The binder covers a largely helical surface of the antibiotic biosynthesis monooxygenase from Actinomycetota, where phenylalanines and alanines lie among threonines and basic side chains. The starting design is a 66-residue minibinder that meets this surface with two helices.

Target sequence: MPTLRIEHPITDYQTWRGAFDSFAPAREKAGVQQHRILLPVDDQQYVTVDLDFATIEAAQRFRAFLETTVWSDPDRAPALAGTPRTRILTPPDSDR

Starting design: NVEEIEKMIKFLMTLMMILMALIDILAKNGNDEALEIAEKIFKFAIKIVKKAKKKKKKLKKKKKKQ

Folding the sequences together gives this model.
């Protein structure tokens, strides 16, 4: 199952989480199967999010949606404090 | 004009969300022709949003100089 991993600095988690929760309909429409939110132990002003998809193409489409419409708009990404870094990840073939 | 650009961006965001859901349905159902069209429309919407944001940035820059 492909995973879109997103990480970036944030102003504060509460503001970020409010925005994240507000996009639940977009995640549902994009086909996100499940998500995981993790913060670095040594940096609580930074977030990592894993989003699981059925296909790489779905992950690519949602990444393009976020880059184009959300992360470029302070009203939609009020906690964004730096440029997001993303990767689309799959399990290694040996573990399938 | 800036306000009109924002309305267009919001419309395109809604369209892209609907298309993402539709593309998943079309892929599961094996409707290859409709799937190709939907993917092309989604990519086109991305391009239009990028152009709209560029125009919006230019208009804000022009107002700031005045």
């Amino acid at each position: 199952m492909p995973t879109l991993r997103i990480e970036h600095p944030i102003t504060d988690y509460q503001t970020w989480r409010g925005a994240f929760d507000s996009f639940a309909p977009a995640r549902e429409k994009a086909g996100v199967q499940q998500h995981r939110i993790l913060l670095p132990v040594d940096d609580q002003q930074y977030v990592t999010v894993d989003l699981d998809f059925a296909t790489i193409e779905a992950a690519q489409r949602f990444r393009a949606f976020l880059e184009t419409t959300v992360w470029s708009d302070p009203d939609r990404a009020p906690a964004l404090a730096g440029t997001p870094r993303t990767r689309i990840l799959t399990p290694p073939d040996s573990d399938r | 004009n800036v306000e009109e650009i924002e309305k267009m961006i919001k419309f395109l965001m809604t369209l892209m969300m609907i298309l993402m859901a539709l593309i998943d349905i079309l892929a599961k159902n094996g409707n290859d022709e409709a799937l190709e069209i939907a993917e092309k429309i989604f990519k086109f919407a991305i391009k239009i949003v990028k152009k709209a944001k560029k125009k919006k940035k230019k208009l804000k820059k022009k107002k700031k100089k005045q």

All structures and binding outcomes here are computed predictions, not measurements. Substitutions are in the binder, and each variant is built from and compared with the best design so far.

## Variant 1

K10→Y/F42→H sends predicted binding sharply downward. Originally, K10 on helix 1 grazes target R76, and F42 on helix 2 rests against target R61. The variant cannot be placed reliably on the target, so its contacts are unknown, and neither substitution can be singled out.

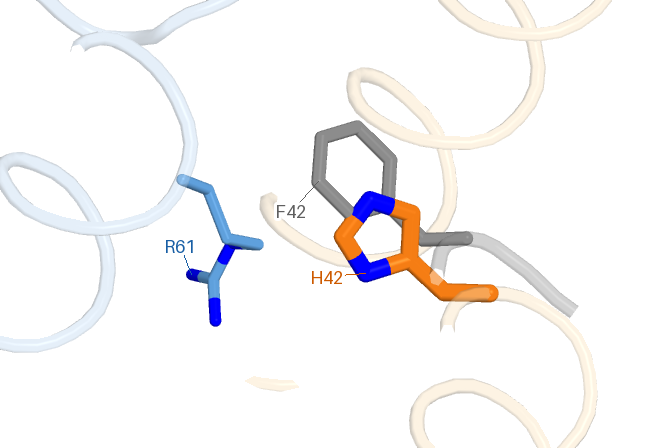
F42→H near target R61, overlaid on the earlier design's pose, with the old side chain gray, the new one orange and the target blue. Each close-up shows one of several predicted models, with close polar atoms joined by dashes; the text goes by what most predictions agree on, which may be fewer bonds.

## Variant 2

The predicted effect of I23→L/I46→M on binding is detrimental. Binder position 23 still leans on target R61, and position 46 on target A64 and T68. Binder K53 even gains a hydrogen bond to the backbone of target T69, so the contacts do not explain the decline.

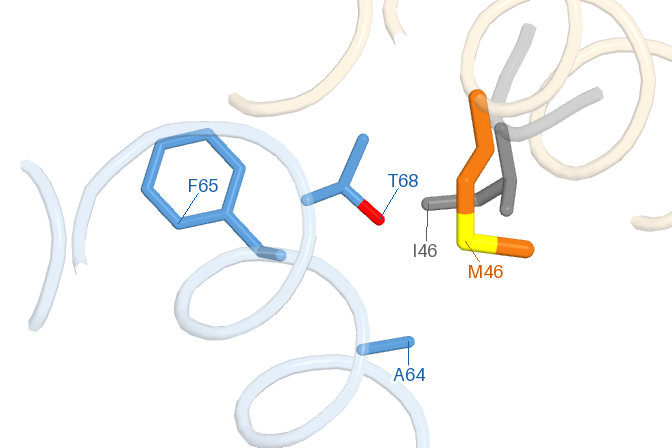
I46→M with target A64, F65 and T68.

## Variant 3

What M13→Q/A21→W produces is much weaker predicted binding. M13, on helix 1, lies against target F65, T69 and R76. Glutamine keeps T69 and hydrogen-bonds to target R76 and the T68 backbone, but loses F65. W21 still touches target K29, without alanine's backbone hydrogen bond. Either loss could contribute.

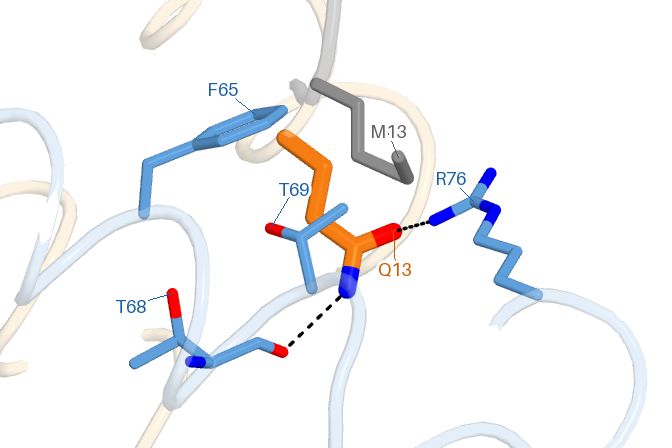
M13→Q with target F65, T68, T69 and R76.

## Variant 4

M13→N alone is expected to weaken the complex greatly. Asparagine keeps target T69 but loses F65 and R76, and relief of a like-charge approach between binder E6 and target D73 does not compensate. A short polar amide probably cannot replace methionine against an aromatic ring.

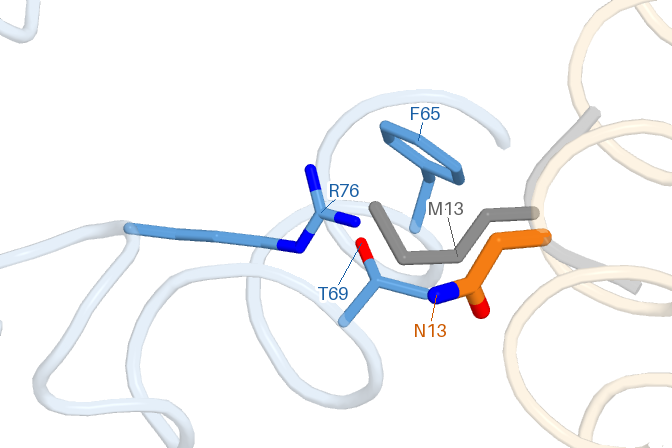
M13→N with target F65, T69 and R76.

## Variant 5

With M13→L/K50→M, predicted binding falls steeply. Leucine retains target T69 and R76 but misses F65. M50 settles against target T68, which lysine only brushes, while binder M20 loses target R61. Hydrophobicity alone may not suffice at position 13, though the paired substitution leaves this uncertain.

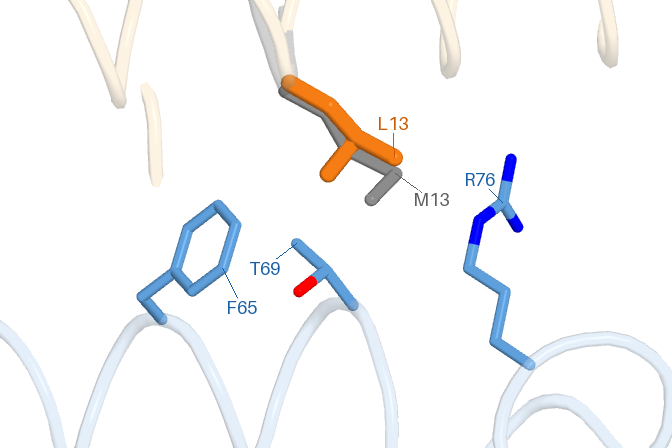
M13→L with target F65, T69 and R76.

## Variant 6

The modelled effect of I46→F on binding is strongly detrimental. I46, on helix 2, fits against target A64 and T68, whereas the variant has no dependable bound arrangement. The rigid ring may be too bulky for this spot.

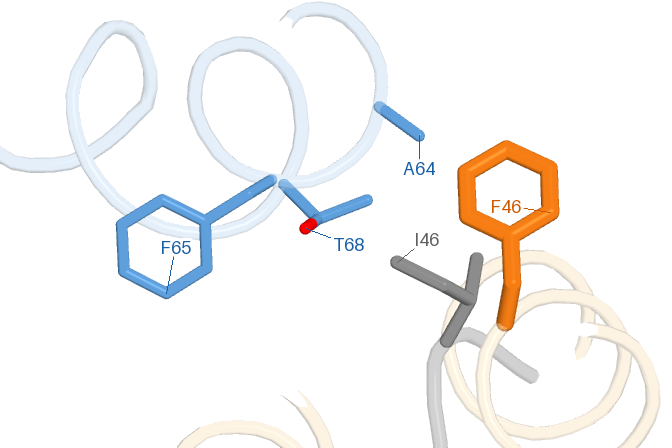
I46→F with target A64, F65 and T68.

## Variant 7

I23→E produces essentially unaltered predicted binding and is not kept. Glutamate stays against target R61 and adds a salt bridge to it. Elsewhere, binder K53 gains a hydrogen bond to the target T69 backbone, and binder I46 loses target A64. The charge pair may only repay the cost of shedding water.

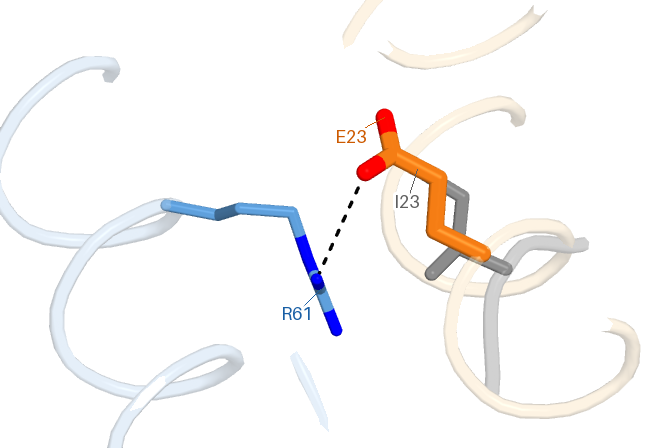
I23→E with target R61.

## Variant 8

A21→W/V49→N is expected to weaken the complex substantially. W21 here preserves both the contact and the backbone hydrogen bond with target K29. On helix 2, valine sits against target T68, while asparagine only skims T68 and T69, although binder K50 picks up T68. Lost nonpolar contact is a plausible cause, but so is tryptophan's bulk.

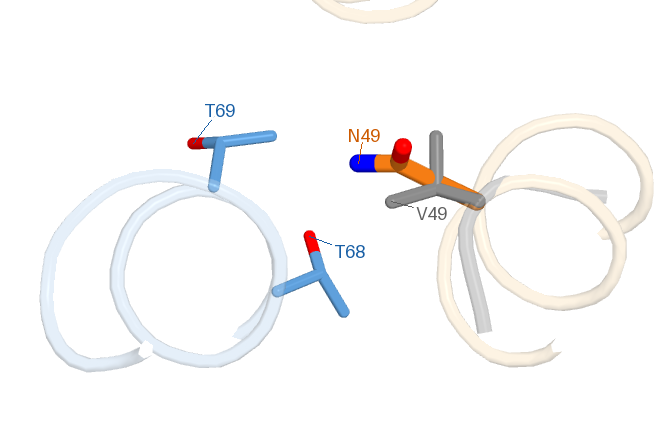
V49→N with target T68 and T69.

## Variant 9

For M16→Y, the direction of predicted binding is steeply downward. M16, on helix 1, contacts target F65, and no trustworthy placement emerges with tyrosine. Flexible methionine may adapt to F65 in a way that a stiff, hydroxyl-bearing ring cannot.

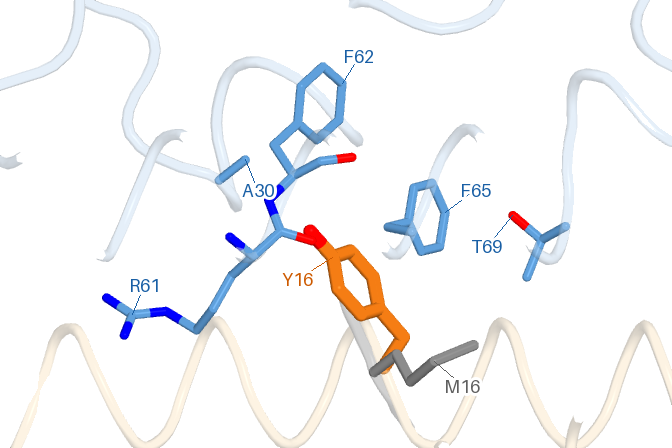
M16→Y overlaid on the earlier design's pose, with target A30, R61, F62, F65 and T69.

## Variant 10

The computed effect of I18→V on binding is neutral. Either side chain on helix 1 makes only glancing contact with target K29, suggesting a peripheral position. Binder K53 loses its hydrogen bond to target S72 at no evident cost. The starting design remains the best design so far.

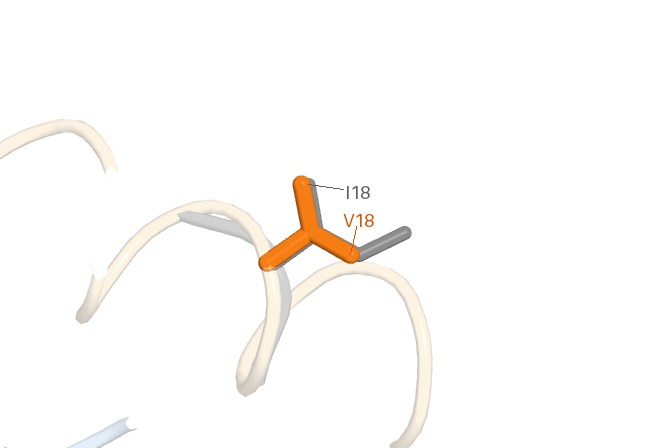
I18→V, with no target residue near enough to draw.

## Variant 11

What V49→Y produces is tighter predicted binding. Valine reaches only target T68, whereas tyrosine spans T68 and T69 and hydrogen-bonds to target R76. The ring probably helps by covering the threonines while delivering its hydroxyl to the arginine.

Binder K50 also gains target T68, and binder E6 no longer sits near the like-charged target D73. Binder I46 and K53 lose target A64 and S72, respectively. This variant becomes the best design so far, and Y49 is carried forward.

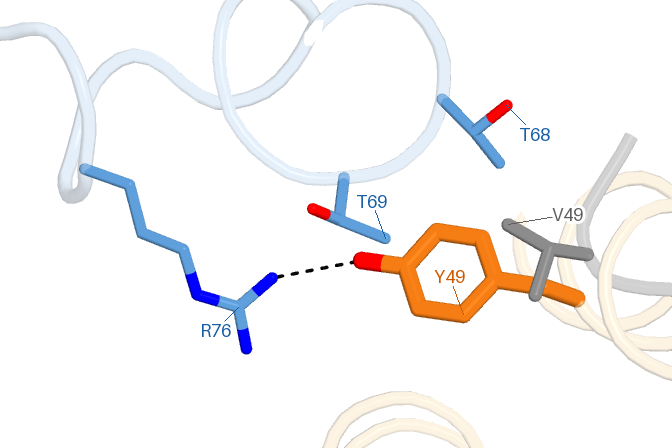
V49→Y with target T68, T69 and R76.

## Variant 12

M13→G/M17→Q is expected to weaken the complex. In the best design so far, M13 touches target F23, F65, T69 and R76, but glycine retains only a faint approach to F65. Q17 keeps target A26 and F65 and loses K29. The binder also loses Y49's hydrogen bond to target R76 and K53's salt bridge with target D73. Reduced nonpolar coverage is a likely cause, with each substitution's share unknown.

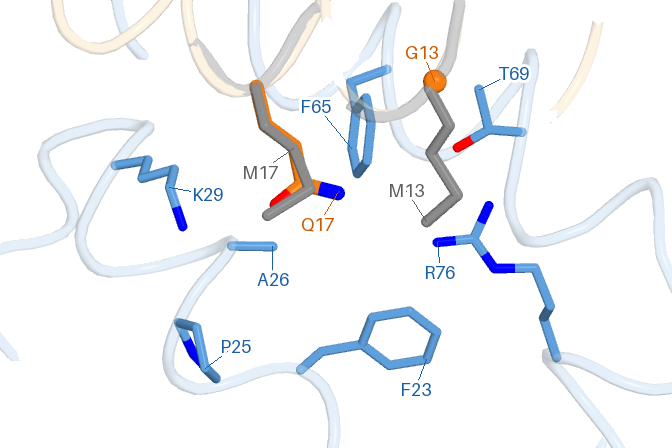
M13→G/M17→Q with target F23, P25, A26, K29, F65, T69 and R76.

## Variant 13

M17→W/K53→T moves predicted binding far downward. Tryptophan keeps methionine's contacts with target A26, K29 and F65 and adds P25, while binder I46 regains target A64. Threonine, however, gives up K53's salt bridge with target D73. The lost charge pair, an awkward fit for tryptophan, or both may be responsible.

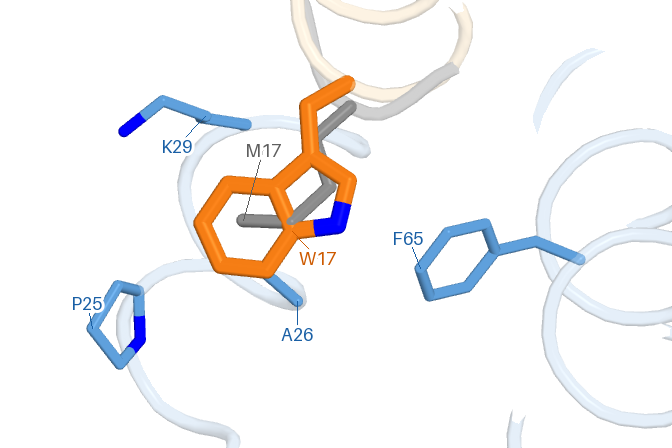
M17→W with target P25, A26, K29 and F65.

## Variant 14

The predicted effect of D24→N/I37→K on binding is favorable. D24 on helix 1, initially paired with target R61, has no persistent contact in the best design so far. Asparagine hydrogen-bonds to target R61 and the A30 backbone, plausibly because its amide donates as well as accepts hydrogen bonds.

Position 37, on helix 2, makes no lasting target contact with either side chain. The contacts therefore point to N24, although its effect is not isolated. Both substitutions are carried forward with Y49.

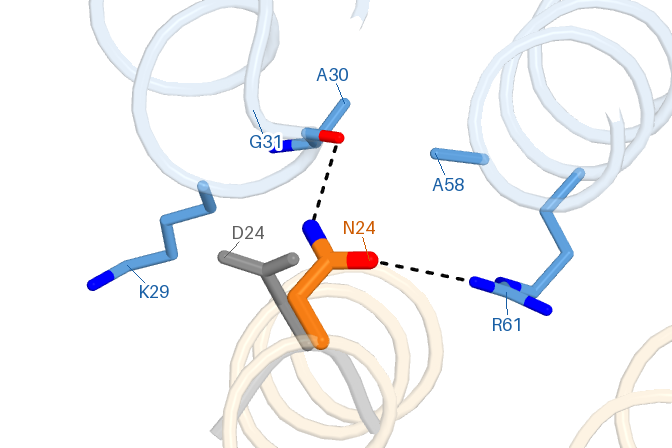
D24→N with target K29, A30, G31, A58 and R61.

## Variant 15

M13→F yields much the same predicted binding and is not adopted. Phenylalanine holds target F65, T69 and R76, though not F23. Binder I46 regains target A64, while binder M20 loses target R61. A large nonpolar side chain that still reaches F65 appears able to stand in for methionine.

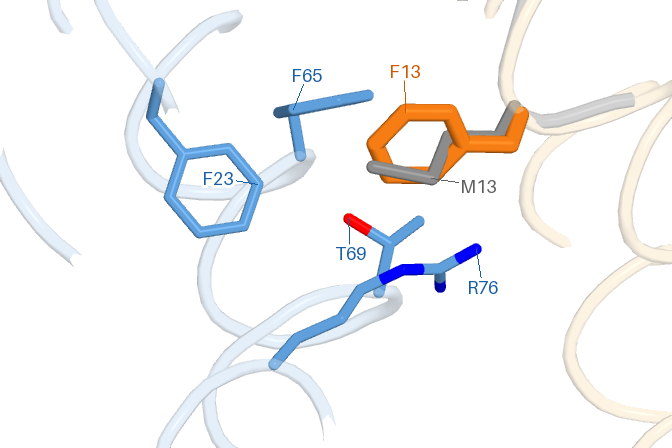
M13→F with target F23, F65, T69 and R76.

## Variant 16

K10→D/I23→T is expected to leave the complex about as stable as before. D10 forms a salt bridge with target R76, where lysine has no lasting contact. T23 keeps isoleucine's contact with target R61 and adds a hydrogen bond. Competition from water may offset these polar gains, and neither substitution is kept.

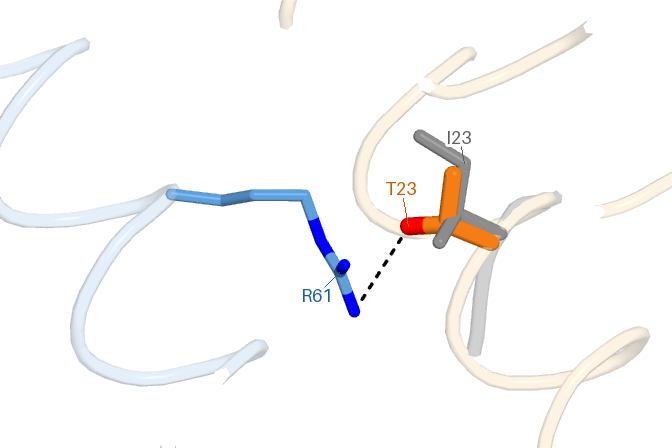
I23→T with target R61.

## Variant 17

With M13→D/M16→V, predicted binding drops sharply. Aspartate trades methionine's broad contact, including target F23 and F65, for a salt bridge with target R76. Valine keeps target F65 but loses T69. Binder M20, I46 and Y49 lose their links to target R61, T68 and R76, respectively, although binder N24 gains a hydrogen bond to the target K29 backbone. The new polar bonds seem a poor exchange for nonpolar coverage.

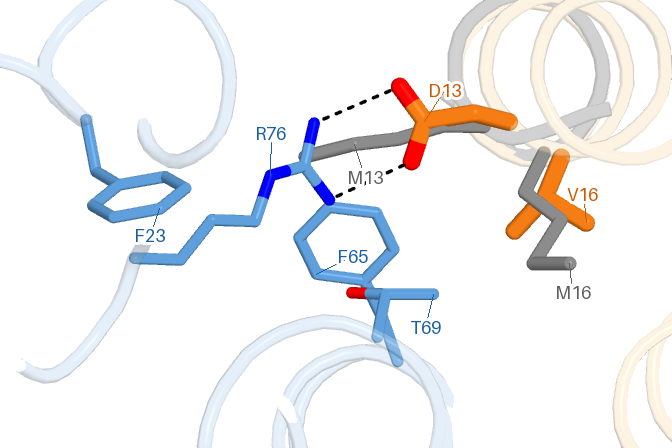
M13→D/M16→V with target F23, F65, T69 and R76.

## Variant 18

The modelled effect of K10→D/M13→F on binding is neutral, and the pair is not retained. F13 matches methionine's contacts with target F23, F65, T69 and R76, while binder M20 loses target R61. D10 again adds a salt bridge to target R76 without evident net benefit.

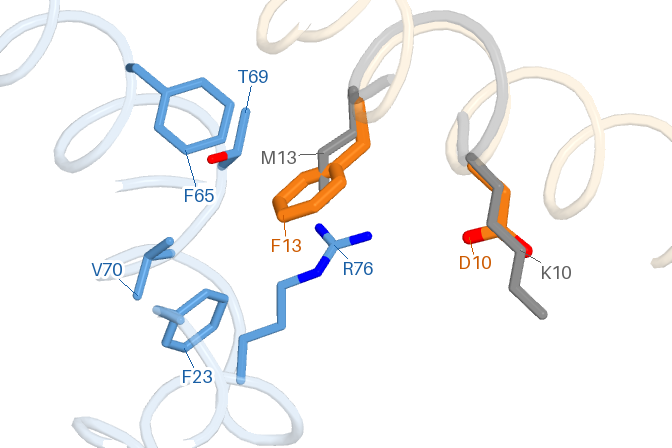
K10→D/M13→F with target F23, F65, T69, V70 and R76.

## Final design

The best design overall carries D24→N/I37→K/V49→Y and is predicted to bind far better than the starting design.

Final sequence: NVEEIEKMIKFLMTLMMILMALINILAKNGNDEALEKAEKIFKFAIKIYKKAKKKKKKLKKKKKKQ

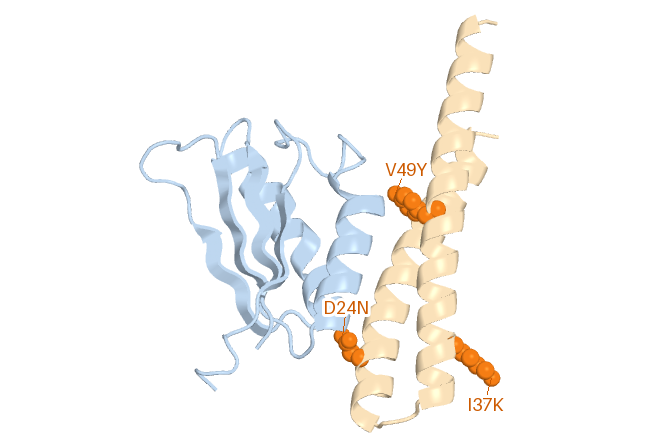
The final complex, with the target pale blue, the binder pale orange and side chains that differ from the start as orange spheres.

The predictions favor a nonpolar face on binder helix 1, with M13, M16, M17 and M20 gathered around target F65. Position 13 appears to need a large hydrophobic side chain, methionine or phenylalanine, since every variant that loosens its contact with F65 fares worse.

Around this core, they favor a tyrosine at binder position 49 to reach target T68, T69 and R76, and probably an amide at 24 for the target A30 backbone and R61. Binder I23, E39 and F42 also engage R61, binder I46 meets target T68, and binder K53 pairs with target D73.

The predictions argue against small or polar residues at binder position 13, tyrosine at 16 and phenylalanine at 46. Tryptophan at 17 or 21 is suspect, though tested only alongside other substitutions. Added salt bridges to the target's arginines bring no predicted gain in these variants.